Scientist: The target is a secretion system C-terminal sorting domain-containing protein from Flavobacterium psychrotolerans, possibly just one domain: MGSACKAHTEDLSNNTFIQGHVNFYPNPTFSKINIDLGNQSNFIGSKIKVTNILGQEIYNSMISQQIIEIPLSSIATRGLYFISLINGENKVITTKKIFLN

The starting binder is a nanobody, numbered sequentially rather than by an antibody scheme: QVQLQESGGGLVQAGGSLRLSCAASGRTSSIDTMGWFRQAPGKEREFVAAVDLDFGFTYNADSVKGRFTISRDNAKNTVSLQMNSLKPEDTAVYYCAAATISTIQPELYEYWGQGTQVTVSS

Where do they meet?

Colleague: The structures and binding outcomes here are all computed, not measured. The target offers Gly79, Leu80, Phe82, Lys97 and Phe99 on strands, and Asn27, Pro28, Ile53, Leu54 and Arg78 on loops. The binder's Asp32 in CDR1 and Asp52 and Asp54 in CDR2 form salt bridges with target Lys97. Its CDR2 aromatics, Phe55, Phe57 and Tyr59, cover the surface around target Leu80, while CDR3 reaches target Phe82 and Leu54.

Scientist: Is the T33I candidate an upgrade or a downgrade?

Colleague: A predicted upgrade, and it becomes the current lead. This CDR1 position becomes more hydrophobic, but neither residue touches the target consistently, so contacts don't explain the gain.

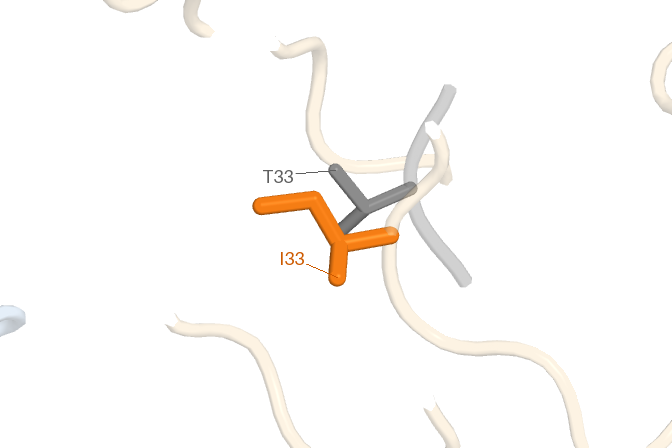
T33I, with the old side chain gray and the new orange; target residues, blue elsewhere, are too distant to appear. Each close-up shows one of several predicted models, with close polar atoms joined by dashes; the text goes by what most predictions agree on, which may be fewer bonds.

Scientist: With F55L/T103Y, is binding tightened or loosened?

Colleague: Greatly loosened, by prediction. Binder Phe55 lies against target Asn27, Pro28, Leu80, Lys97 and Phe99, while Thr103 in CDR3 only grazes target Ile53. The candidate has no reliable placement. Leucine may cover too little surface, or tyrosine may crowd the interface.

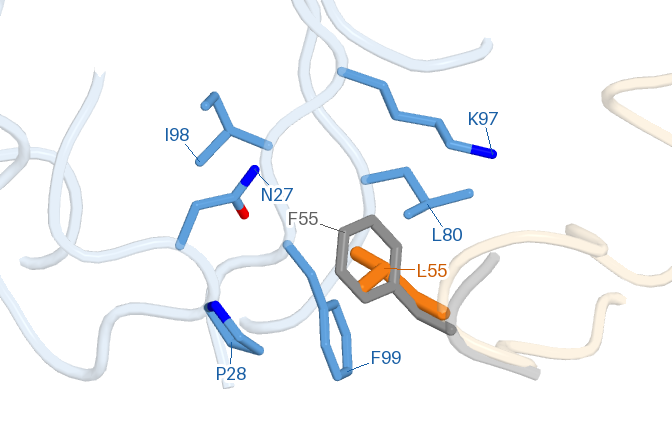
F55L overlaid on the earlier pose, near target Pro28, Leu80, Lys97 and Phe99.

Scientist: Is binding preserved, improved or reduced following F55Y?

Colleague: Predicted binding is reduced. The ring keeps most of its packing, and the tyrosine hydrogen-bonds to target Asn27. That bond perhaps fails to repay the cost of taking a hydroxyl out of water.

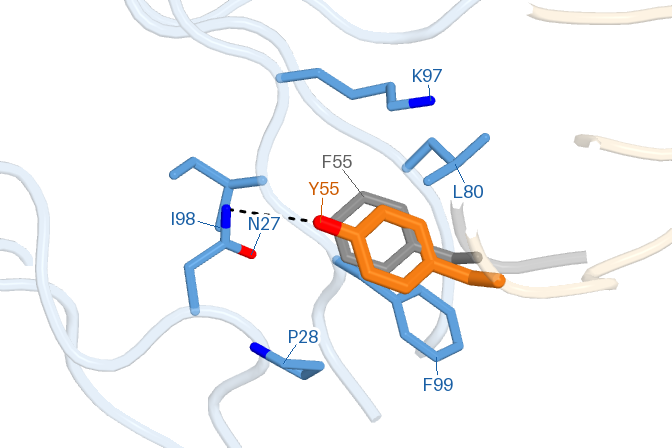
F55Y beside target Asn27, Pro28, Leu80, Lys97 and Phe99.

Scientist: Is D54Y/S102T a better binder than the current lead?

Colleague: No, it's predicted to be far poorer. Binder Asp54 pairs with target Lys97, and binder Ser102 hydrogen-bonds to that lysine and touches target Phe82. Afterwards, no convincing complex emerges. Losing the charge is a plausible cause, though threonine's extra methyl could contribute.

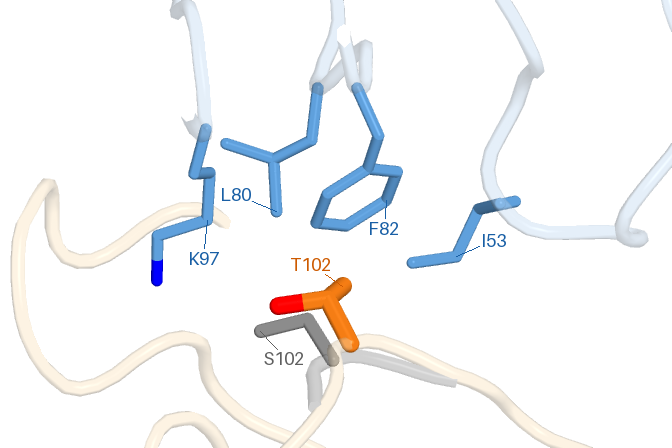
S102T overlaid on the earlier pose, near target Phe82 and Lys97.

Scientist: Is G56F/I104L an upgrade or a downgrade?

Colleague: A computed upgrade, and both mutations join T33I in the current lead. Binder position 56 makes no stable contact either way. Ile104 in CDR3 touches only target Leu54, whereas Leu104 also packs against target Ile53 and shares a backbone hydrogen bond with it. Binder Thr103 now bonds to that residue's backbone too, and binder Ile101 meets target Phe82. Leucine branches farther from the main chain and may let CDR3 settle closer, but neither mutation is tested alone.

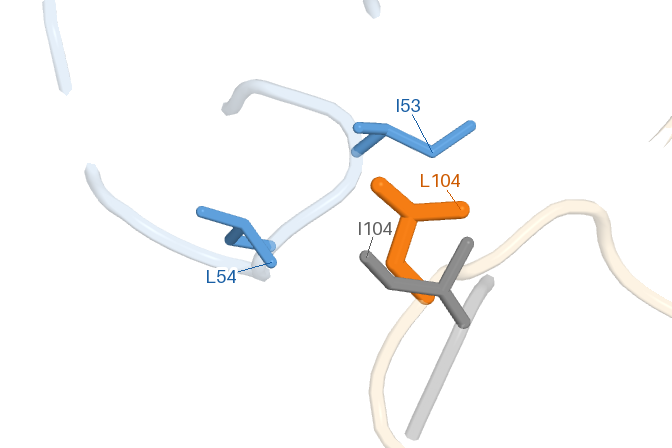
I104L beside target Ile53 and Leu54.

Scientist: Does L104Y tighten or loosen binding?

Colleague: It loosens predicted binding sharply. Leucine's fit against target Ile53 and Leu54 gives way to an uncertain placement. A long, rigid ring may prevent the backbones from pairing.

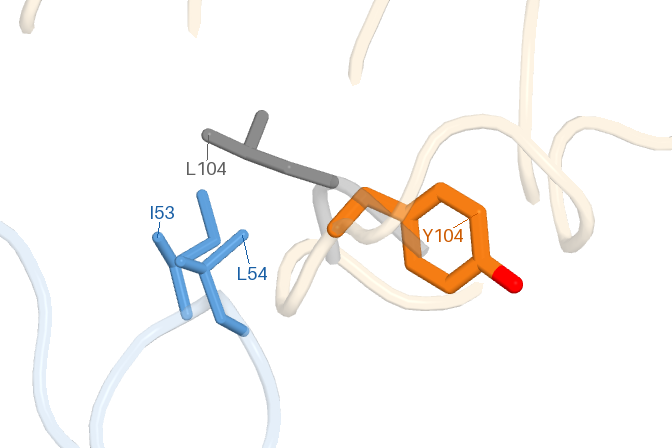
L104Y with target Ile53 and Leu54.

Scientist: Following D32M/D52E/F57Y/Y59W, is binding preserved, improved or reduced?

Colleague: Greatly reduced, as modelled. In the current lead, both aspartates pair with target Lys97. Binder Phe57 covers target Arg78, Gly79 and Phe99, and binder Tyr59 touches target Ile53 and Leu80, hydrogen-bonding to the latter's backbone. The candidate cannot be placed reliably. It removes one charge, extends another and enlarges two rings, any of which might spoil the fit.

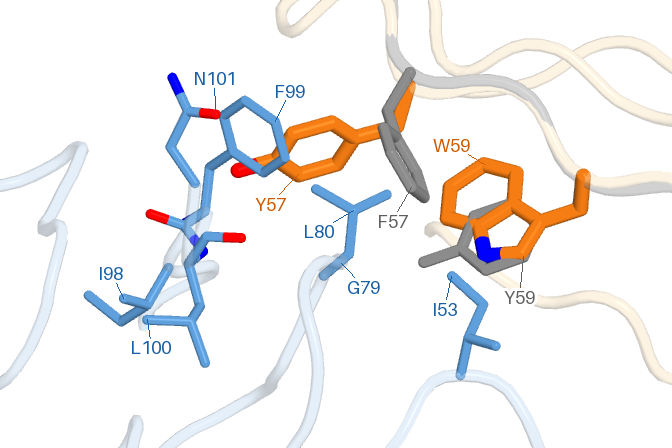
F57Y/Y59W overlaid on the earlier pose, near target Ile53, Gly79, Leu80 and Phe99.

Scientist: Does F55Y/F57E/S102T/Q105L bind better than the current lead?

Colleague: No, it's expected to bind far more poorly, and its position is unresolved. The original rings both touch target Phe99, binder Ser102 bonds to target Lys97, and binder Gln105 bonds to target Leu54's backbone. Putting charged glutamate on a nonpolar surface looks costly, but the four effects cannot be separated.

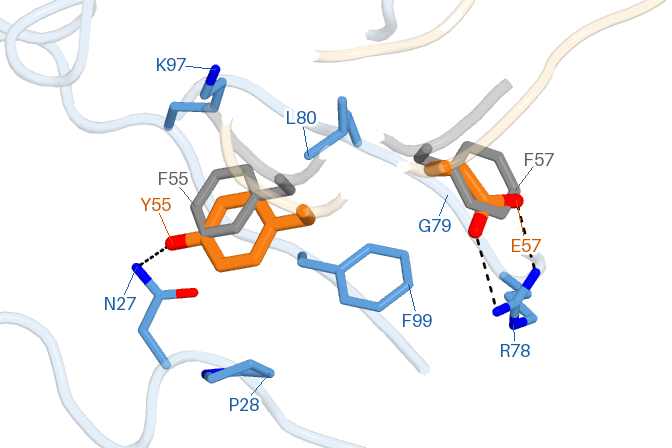
F55Y/F57E near target Arg78, Gly79, Leu80 and Phe99.

Scientist: Would D52E/F55T/Y59V/I101V be an upgrade or a downgrade?

Colleague: A large predicted downgrade, with no dependable bound arrangement. Binder Asp52, Phe55 and Tyr59 all touch target Leu80, and binder Ile101 touches target Phe82. Three smaller side chains could leave gaps, while the longer glutamate could misalign the salt bridge to target Lys97.

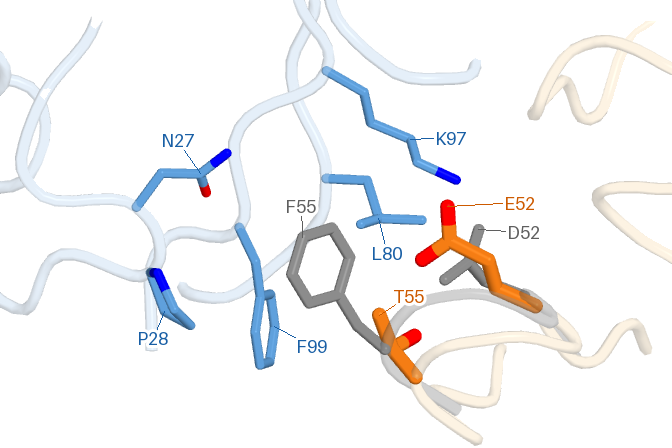
D52E/F55T overlaid on the earlier pose, near target Leu80, Lys97 and Phe99.

Scientist: With D32P/D54P/I101Y/T103Q, is binding tighter or looser?

Colleague: Much looser, by prediction, and the new contacts are uncertain. The prolines remove two acidic partners of target Lys97 and may distort their loops. The other mutations alter the residues meeting target Phe82 and Ile53, so the cause could lie in any CDR.

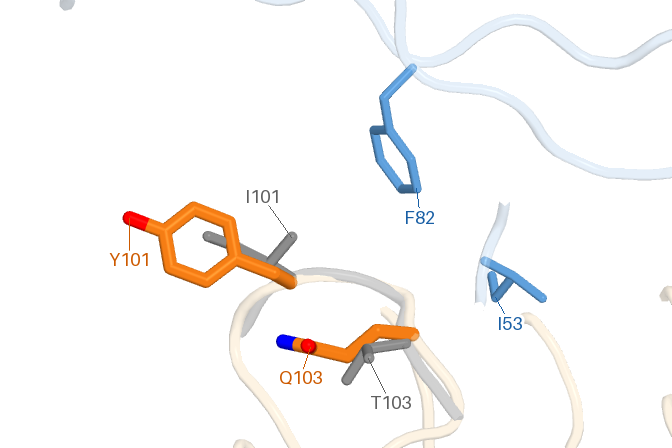
I101Y/T103Q overlaid on the earlier pose, near target Ile53 and Phe82.

Scientist: Does S29F/F55Y/F56D/E110Q preserve, improve or reduce binding?

Colleague: It improves predicted binding, and all four mutations enter the current lead. Binder positions 29, 56 and 110 have no persistent target contact before or after. Binder Tyr55 keeps target Leu80, Lys97 and Phe99 but loses Pro28, and binder Ser102 loses its hydrogen bond to target Lys97. These contacts don't account for the gain. Since F55Y alone is unfavorable in the earlier background, the other mutations may offset it or change its setting.

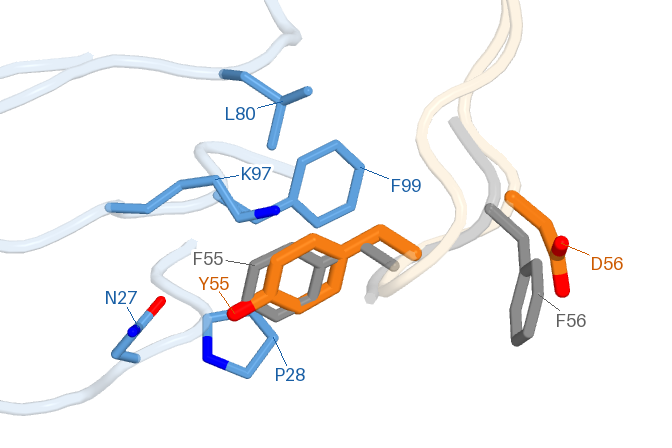
F55Y/F56D with target Pro28, Leu80, Lys97 and Phe99.

Scientist: Is the P106R version a better binder than the current lead?

Colleague: No, they're predicted to be on par, so proline stays. Neither residue at this CDR3 position steadily engages the target, which may explain the tolerance. Binder Tyr55 regains target Pro28 without evident benefit.

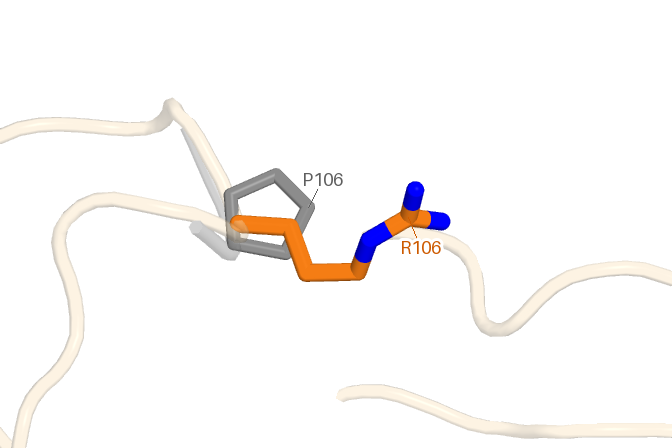
P106R, with the old binder overlaid on the new pose and no target residue close enough to draw.

Scientist: Is F57M an upgrade or a downgrade?

Colleague: A modelled downgrade. Methionine reaches the same target residues, Arg78, Gly79 and Phe99, but a flexible chain probably covers them less effectively than a flat ring.

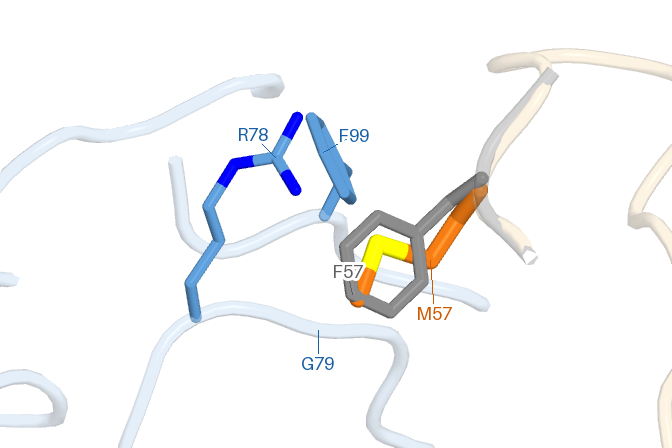
F57M near target Arg78, Gly79 and Phe99, with the old binder overlaid on the new pose.

Scientist: Does D32N/Y55G tighten or loosen binding?

Colleague: It greatly loosens computed binding, leaving no trustworthy pose. Asparagine cannot supply the charge that pairs with target Lys97, and glycine has no side chain to cover target Leu80, Lys97 and Phe99. Either loss could be responsible.

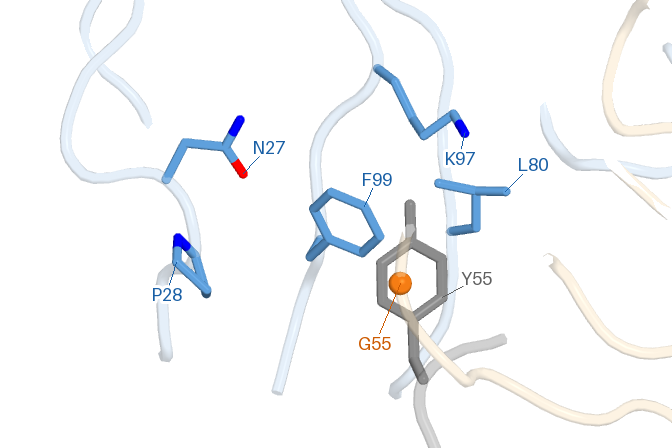
Y55G near target Leu80, Lys97 and Phe99.

Scientist: Is binding preserved, improved or reduced with L104F?

Colleague: Sharply reduced, in the prediction. Phenylalanine still touches target Ile53 but loses the backbone hydrogen bond, and both it and binder Gln105 stop packing against target Leu54. Together with L104Y, this suggests that aromatic rings fit poorly here, with or without a hydroxyl.

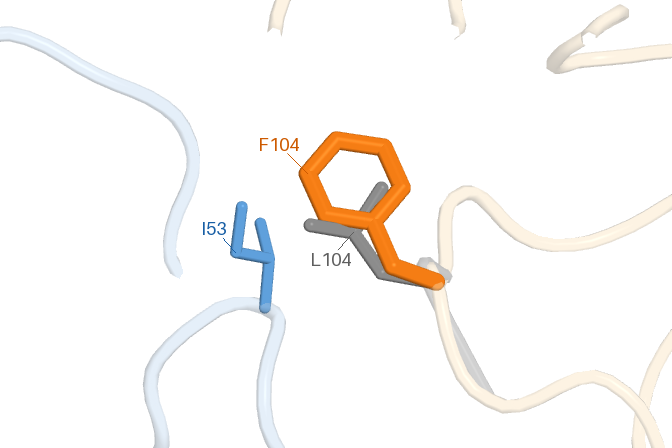
L104F beside target Ile53, with the old binder overlaid on the new pose.

Scientist: Does Q105M/P106R make a better binder than the current lead?

Colleague: No, predicted binding is about equal, and neither mutation is kept. Binder Met105 packs against target Leu54 without glutamine's hydrogen bond, suggesting that bond is dispensable here. Binder Arg106 again makes no lasting contact, and binder Tyr55 again picks up target Pro28.

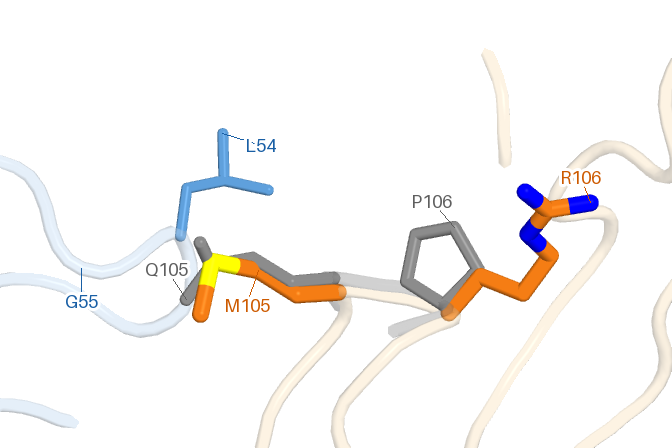
Q105M/P106R with target Leu54 and Gly55.

Scientist: Which design is best overall?

Colleague: The one carrying S29F/T33I/F55Y/G56D/I104L/E110Q, with a confidently modelled interface and far better predicted binding than the start: QVQLQESGGGLVQAGGSLRLSCAASGRTFSIDIMGWFRQAPGKEREFVAAVDLDYDFTYNADSVKGRFTISRDNAKNTVSLQMNSLKPEDTAVYYCAAATISTLQPELYQYWGQGTQVTVSS

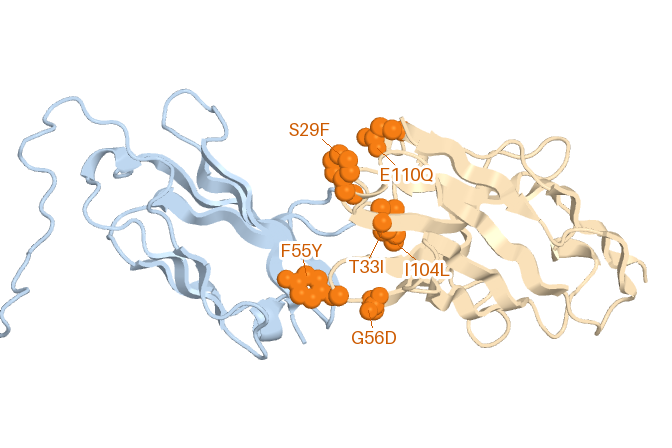
The final complex, with the target pale blue, the binder pale orange and side chains changed from the start as orange spheres.

Scientist: What does this target want from a binder?

Colleague: The predictions favor binder Asp32, Asp52 and Asp54 around target Lys97, and aromatics at binder positions 55, 57 and 59 over the target's Leu80 and Phe99 patch. In CDR3, they favor Leu104 against target Ile53 and Leu54, supported by binder Thr103's hydrogen bond and binder Ile101 on target Phe82. Binder positions 105 and 106 appear more forgiving.

They disfavor aromatics at binder position 104 and methionine at 57. Removing the aspartates or shrinking the rings at 55 and 59 also looks risky, though that evidence comes only from combined mutations. Positions without target contacts can matter too, as T33I shows.